Biochemist: The target is a bacterial Flavivirus NS2B domain-containing protein.

Target sequence: MRIFLTALALSFALPMAGCSRDAGEAERAATAAVTISMAGTAHRFDVEVARTDAEQKRGLKFRTSLPANGGMLFPFEKPRIASFWMQDTLIPLDMIFIRADGSIDRIAENTIPGSLEPVASGGEVAAVLELAGGTAAKLGIDETAKVTWKE

Starting binder: GALIPNPFSTTKDRKKAKEYIKKNHPEFAKEFMKVYGIKSVENDKDLNKFLTLFIHVYAIGEQFKDEFDDEDKEFIKKYEKTKKIIEEIKKQ

Co-folded model of the target and the binder:
């Protein structure tokens, strides 16, 4: 059916008090330049930032793809234990758990789309970075790396 | 992926939650540790595993409560206990 034949569905989308908040999601789609550094190499990503509780609970749900150097950064106001899942997540992701000093707590590679198994940090972390599944393996990124970002 | 909400994200809150659960829900704690292969909640690694899985059972229950059927009966019991315990701790 064409969009015009579903005008009623568009009407429901329009009355959402969050229409400006959905547009504000585009407005809130802040980005960060992330650098992952290892001995002799550095890799740069341009990622979306999920800052608010609502943004972090949504994460990369429902995405069908990511840009090749894209992803999502989840920064926390204070270091914390962080647990993630792949609920409503349609693509495999690498999850990189980053300590306050930029060192890596753990990397969970090729997380399974739709999985409800928790992926948790080992200790308190300052941020989590999600990249397309397989990125860490392809680029040789491991726990010896350091992660920095600029918003 | 997406962040699983966790009200016990600080070391202090996790310790408080552990002590409360052990004191006030010892049979649940014993059964939960057995089911998930958790040996003890006395070291930070096992405590983190226990609380991560405890919160996770709660989060799954909250997300899928309208989709449970009779085959989920044992899980529903765990979820309802975690929900009750979390509410009790928040009242402390």
């Amino acid at each position: 059916m064409r969009i015009f034949l579903t005008a009623l569905a568009l009407s429901f989308a329009l009355p959402m008090a969050g229409c400006s908040r959905d547009a504000g999601e585009a407005e809130r789609a802040a980005t960060a330049a992330v650098t992952i550094s290892m001995a002799g190499t550095a890799h740069r990503f341009d990622v979306e930032v999920a800052r608010t509780d609502a943004e972090q609970k949504r994460g990369l749900k429902f995405r069908t793809s990511l840009p090749a150097n894209g992803g999502m950064l989840f920064p926390f106001e204070k270091p914390r234990i962080a647990s993630f899942w792949m609920q409503d997540t349609l693509i495999p992701l690498d999850m990189i758990f980053i300590r306050a000093d930029g060192s890596i707590d753990r990397i969970a590679e090729n997380t399974i789309p739709g999985s409800l198994e928790p992926v948790a940090s080992g200790g308190e972390v300052a941020a989590v970075l999600e990249l397309a599944g397989g990125t860490a393996a392809k680029l040789g990124i491991d726990e010896t790396a350091k992660v920095t970002w600029k918003e | 992926g997406a962040l699983i909400p966790n009200p016990f994200s600080t070391t202090k809150d996790r310790k408080k939650a552990k002590e409360y659960i052990k004191k006030n829900h010892p049979e649940f704690a014993k059964e939960f540790m057995k089911v998930y292969g958790i040996k003890s909640v006395e070291n930070d690694k096992d405590l983190n595993k226990f609380l991560t899985l405890f919160i996770h059972v709660y989060a799954i229950g909250e997300q899928f409560k309208d989709e449970f059927d009779d085959e989920d009966k044992e899980f529903i019991k765990k979820y309802e206990k975690t929900k009750k315990i979390i509410e009790e701790i928040k009242k402390q």

Structural biologist: The structures and binding effects here are model predictions, so experiments might show something different.

Biochemist: What does L53Q do in the first trial?

Structural biologist: It brings a large predicted gain and becomes the running best. In binder helix 3, leucine only grazes target P118, and glutamine has no lasting target partner. Elsewhere, binder T11 gains a backbone hydrogen bond to target E124, while binder H56 loses contact with target E117. These contacts hardly explain so large an effect.

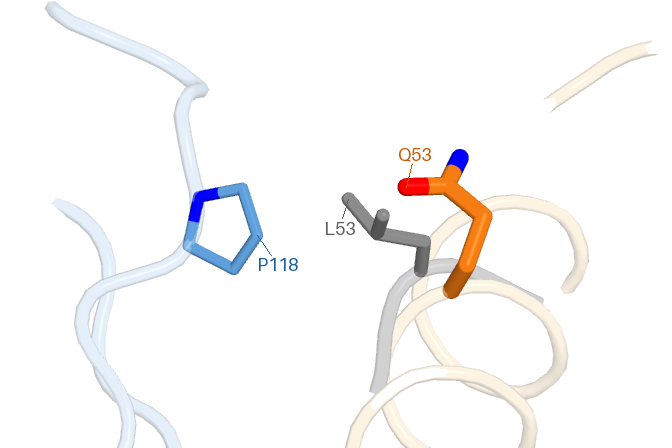
L53Q near target P118, with the old side chain gray, the new one orange and target residues blue. Dashes in these pictures mark polar contacts in a single prediction; the description keeps to bonds found in a majority of the models.

Biochemist: What about E67F, in a binder loop?

Structural biologist: It scores about level with the running best and is not kept. Neither glutamate nor phenylalanine engages the target consistently, which may be why trading a charge for a ring matters little.

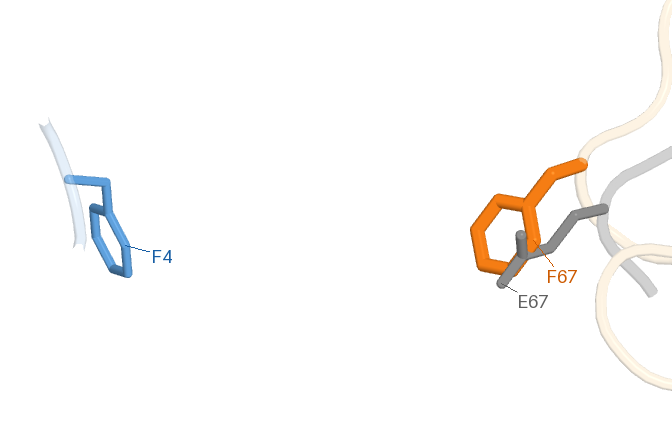
E67F, shown with target F4.

Biochemist: And F64W, in helix 3?

Structural biologist: The modelled interface deteriorates, so phenylalanine stays. Both rings rest against target L116, and binder Q63 even gains a hydrogen bond to target Q87. The larger indole may fit less comfortably, though the contacts show no clear cause.

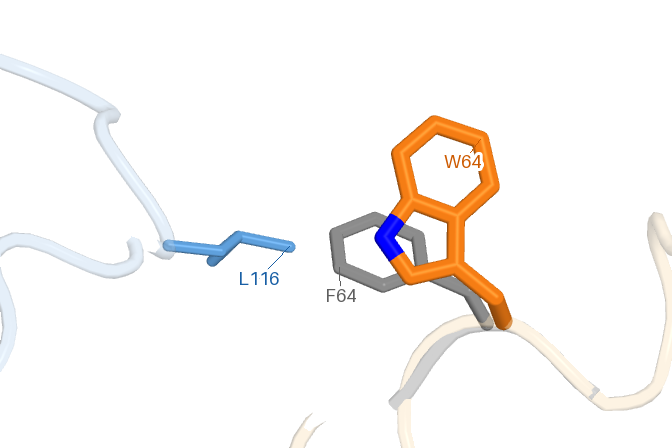
F64W beside target L116, with the old binder laid onto the new pose.

Biochemist: How does the loop change D69M fare?

Structural biologist: It is computed to be unfavorable and is dropped. Neither residue holds a contact with the target. Binder N48 loses its packing against target I81, but the link to this change is unclear.

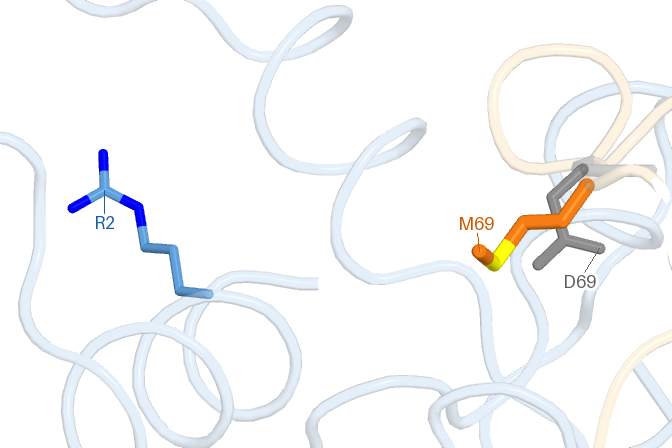
D69M, shown with target R2.

Biochemist: What happens with F64I/E67I?

Structural biologist: The pair scores below the running best. Binder I64 scarcely reaches target L116, where the ring sat, and position 67 remains off the interface. Helix 3 contacts also rearrange, with binder H56 leaving target W85 and bonding to target S83. Lost aromatic packing is a plausible cause, but neither change is isolated.

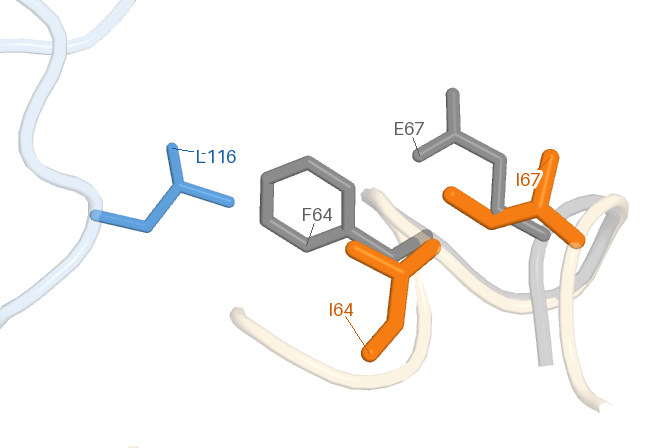
F64I/E67I with target L116, the old binder superimposed on the new pose.

Biochemist: And R14K/F64I?

Structural biologist: That gives a large predicted loss. In helix 1, arginine lies against target I81, which lysine only brushes, and binder I64 again falls short at target L116. Binder N48 also loses contacts with target I81 and S121. Loosening two separate patches may account for the cost, and neither pair carrying F64I is kept.

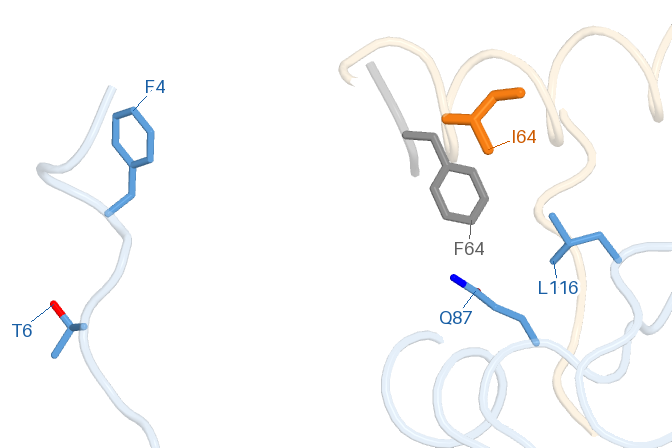
F64I with target residues including Q87 and L116.

Biochemist: What does S9Y do in the binder's opening loop?

Structural biologist: It scores below the running best, so serine stays. Both residues touch target R80 and share a backbone hydrogen bond with target I81. The ring adds no partner, while binder N48 loses contacts with target I81 and S121, suggesting that the bulk disturbs this region.

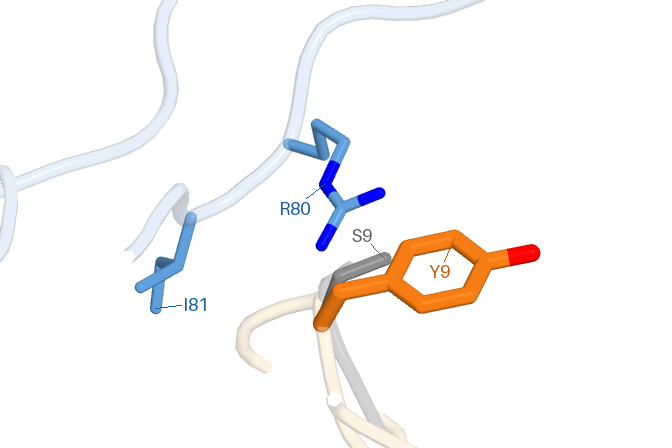
S9Y beside target R80 and I81.

Biochemist: How about I60S, in helix 3?

Structural biologist: The modelled interface deteriorates sharply, and the change is discarded. Isoleucine nestles against target W85 and L116, whereas serine only skims W85. Binder A59 loses its contact with that tryptophan too. A small polar side chain probably leaves this hydrophobic patch poorly covered.

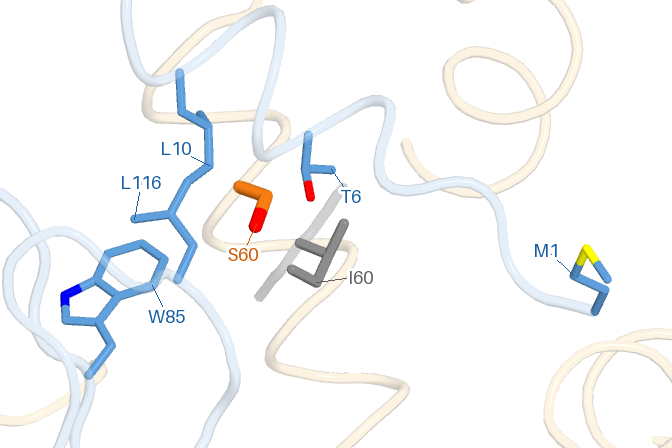
I60S with target residues including W85 and L116.

Biochemist: And I4Y, near the binder's N terminus?

Structural biologist: It is computed to be strongly unfavorable, so isoleucine remains. Tyrosine keeps the backbone hydrogen bond to target S83 and the packing against target S83, F84, W85 and P118. However, neighbouring binder L3 loses target F76, R80 and A82. The larger ring seems to fit at its neighbour's expense.

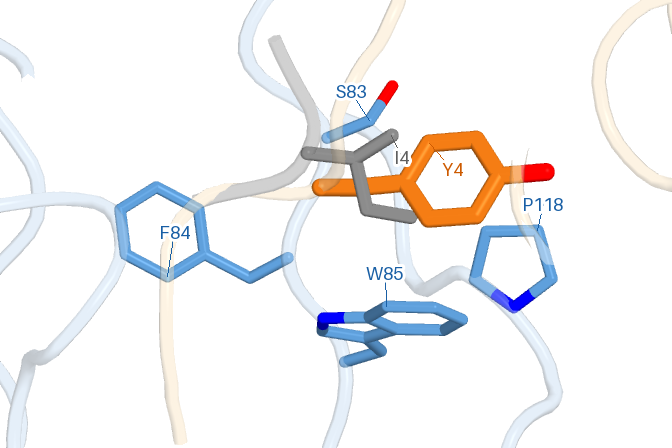
I4Y among target S83, F84, W85 and P118.

Biochemist: What comes of T52I, in helix 3?

Structural biologist: The modelled interface improves, and T52I joins L53Q in the running best. Threonine contacts only target P118, while isoleucine also reaches target I81 and A120. Extra hydrocarbon in place of a hydroxyl plausibly suits this nonpolar patch. Elsewhere, binder Q63 gains a hydrogen bond to target Q87, and binder N48 loses one to target S121.

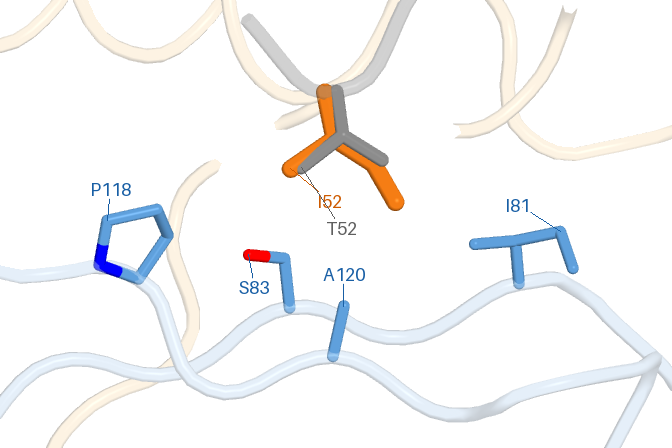
T52I with target I81, S83, P118 and A120.

Biochemist: What about A2S/Q63E?

Structural biologist: The pair scores above the running best, and both changes carry forward. In the opening loop, serine keeps alanine's contact with target K61 and backbone bond with target W85. It adds packing against target K57, plus hydrogen bonds to that residue's backbone and to W85. In helix 3, glutamate touches and hydrogen-bonds to target Q87, as glutamine does. The new bonds are suggestive, but this trial cannot divide the credit.

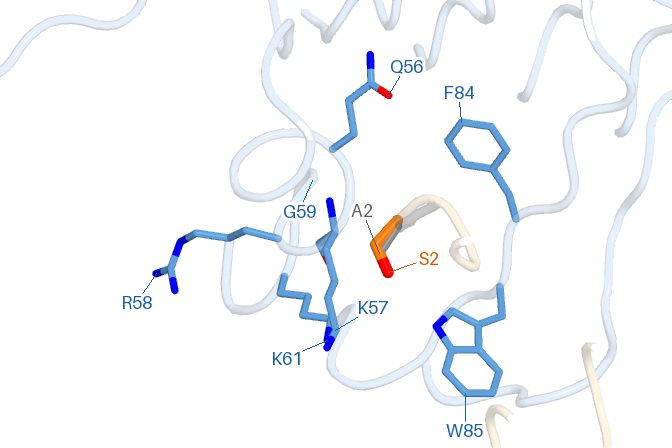
A2S with target residues including K57, K61 and W85.

Biochemist: How does S2G/R14Q turn out?

Structural biologist: It produces a large predicted loss and is set aside. Glycine retains only the backbone bond with target W85. Glutamine still meets target I81 but lacks arginine's salt bridge to target E124. The binder also shifts, and its N48 and I52 lose target I81. Either change could contribute.

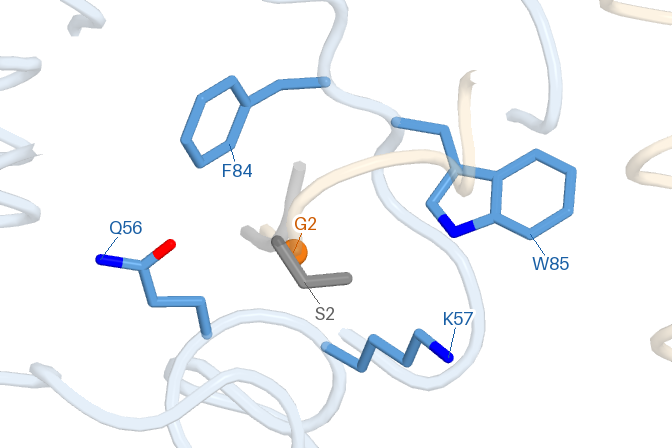
S2G near target Q56, K57, F84 and W85, with the old binder overlaid on the new pose.

Biochemist: And I60K?

Structural biologist: It is computed to be unfavorable, so isoleucine stays. Lysine maintains contact with target W85 but gives up target L116. Its hydrocarbon stem may partly substitute for isoleucine, which would fit a smaller penalty than serine's, while its charged tip is a poor match for a nonpolar patch.

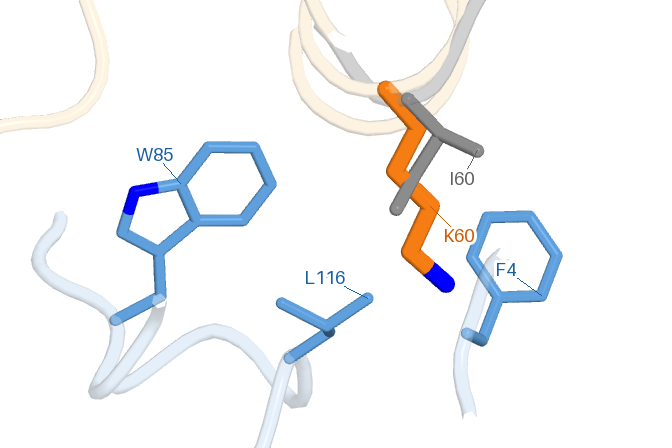
I60K with target F4, W85 and L116.

Biochemist: What does S9D/T11K do?

Structural biologist: It scores far below the running best and is dropped. Aspartate adds a salt bridge to target R80. In helix 1, however, lysine loses both the backbone and side-chain hydrogen bonds that threonine makes to target E124, and binder R14 leaves target I81. A nearby opposite charge does not guarantee a useful pairing.

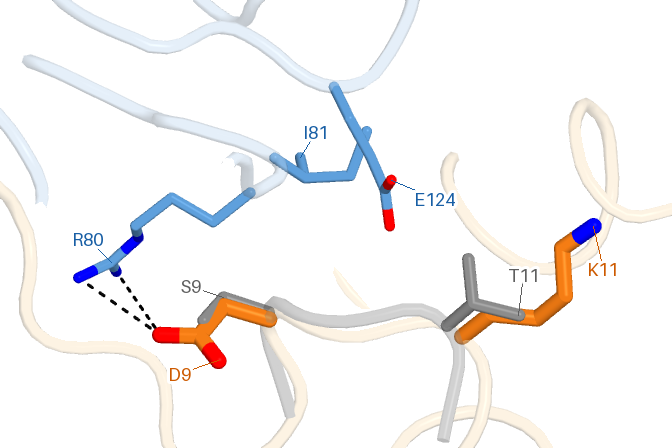
S9D/T11K with target R80, I81 and E124.

Biochemist: How about L3F/R14N?

Structural biologist: The modelled interface deteriorates greatly, and neither change is kept. Phenylalanine preserves leucine's contacts with target Q56, F76 and F84 and adds target R80 and A82. Asparagine loses arginine's hold on target I81 and E124. That may outweigh the added packing, although the ring could carry its own cost.

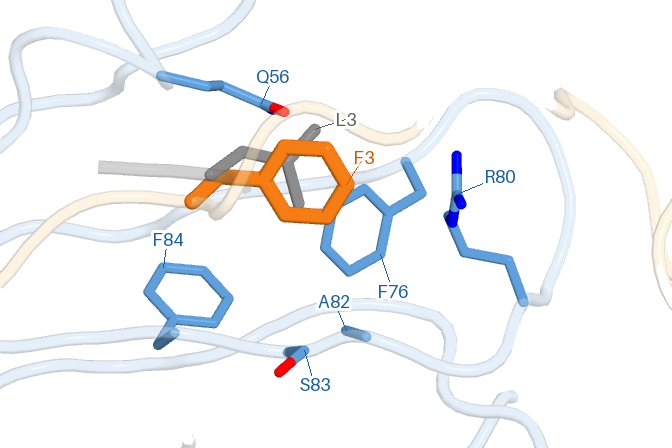
L3F with target residues including Q56, F76 and F84, the old binder laid onto the new pose.

Biochemist: And I4M/H56F?

Structural biologist: This pair is computed to be highly unfavorable and is discarded. Methionine keeps isoleucine's partners. In helix 3, phenylalanine retains target W85 and P118 and reaches target F12, but cannot make histidine's hydrogen bond to the target L116 backbone. The binder moves, and its R14 loses the salt bridge to target E124. The missing polar links may matter, but the changes cannot be judged separately.

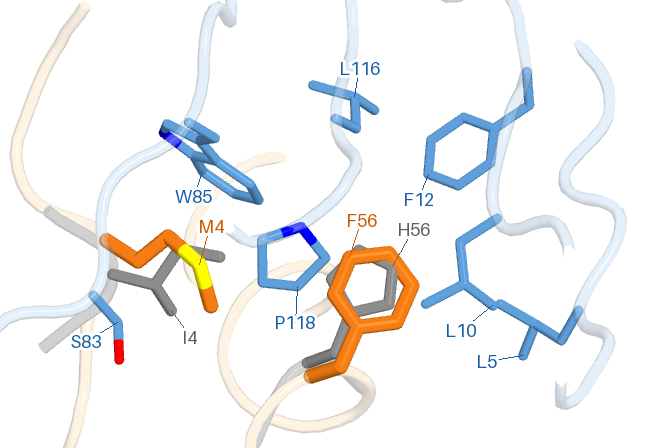
I4M/H56F with target residues including F12, W85, L116 and P118, the old binder superimposed on the new pose.

Biochemist: What does S9D do alone?

Structural biologist: The predicted loss is large even without T11K, so serine remains. Aspartate keeps serine's contacts and forms the salt bridge to target R80. Meanwhile, binder R14 loses its bridge to target E124, and binder I52 loses target I81. As with tyrosine, a larger replacement appears to unsettle surrounding contacts.

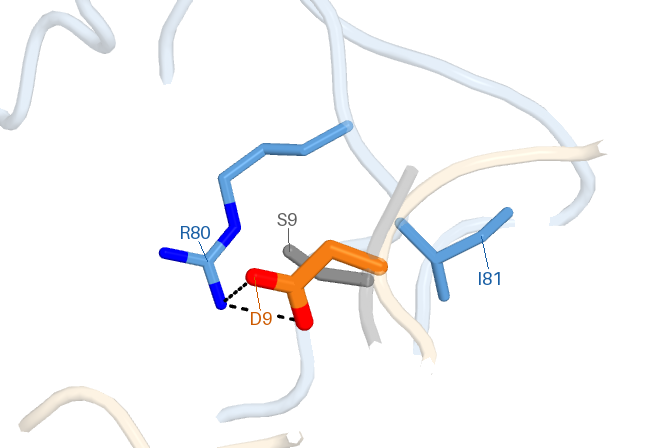
S9D beside target R80 and I81.

Biochemist: And S2E?

Structural biologist: It scores below the running best and is not adopted. Glutamate gains a salt bridge to target K61 and keeps the bonds to target W85, but loses serine's hydrogen bond to the target K57 backbone. Serine's hydroxyl can donate to a backbone carbonyl and a carboxylate cannot, which may explain the preference.

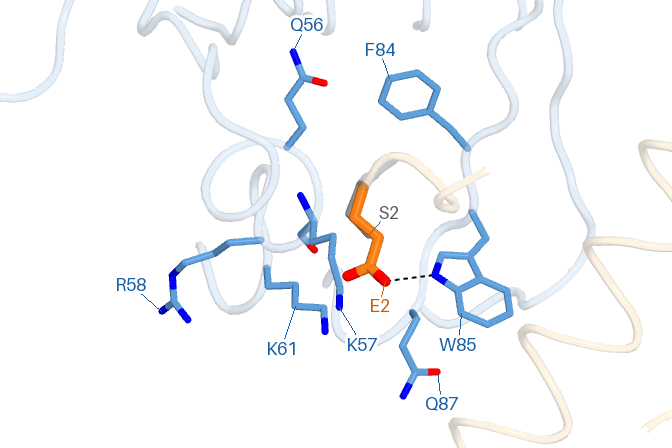
S2E with target residues including K57, K61 and W85.

Biochemist: Which design is best overall?

Structural biologist: The one carrying A2S/T52I/L53Q/Q63E, which scores far above the start and has a confidently predicted interface.

Final binder: GSLIPNPFSTTKDRKKAKEYIKKNHPEFAKEFMKVYGIKSVENDKDLNKFLIQFIHVYAIGEEFKDEFDDEDKEFIKKYEKTKKIIEEIKKQ

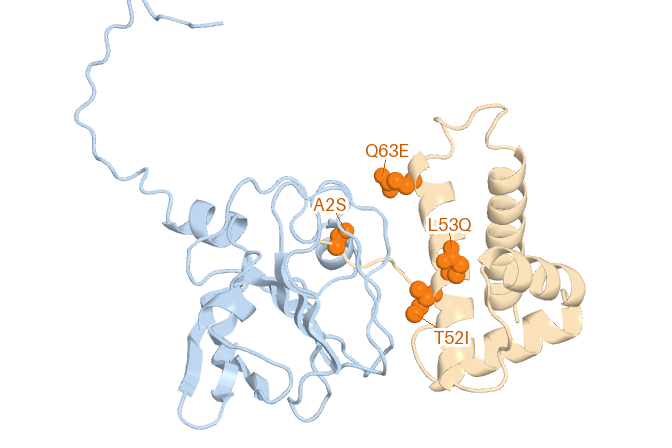
The whole final complex, with the target pale blue, the binder pale orange and side chains that differ from the start as orange spheres.

Biochemist: What does this target want from a binder?

Structural biologist: The predictions favor an N-terminal loop whose backbone bonds to target L60, W85, Q56 and S83. That loop appears to suit a small hydrogen-bond donor at position 2, aliphatic L3 and I4, and a compact S9. In helix 1, they favor binder T11 and R14 engaging target E124, with the arginine also covering target I81.

Along helix 3, they favor hydrophobic binder residues: I52 against target I81, P118 and A120, I60 against target W85 and L116, and F64 against that same leucine. Binder H56 and E63 supply hydrogen bonds, though neither is tested alone. Glutamine is strongly preferred to leucine at binder position 53, for reasons the contacts leave open.

The predictions argue against aromatic bulk at binder positions 4 and 9, polar or charged residues at 60, tryptophan at 64, and acidic residues at 2 and 9, where a new salt bridge comes with the loss of existing contacts.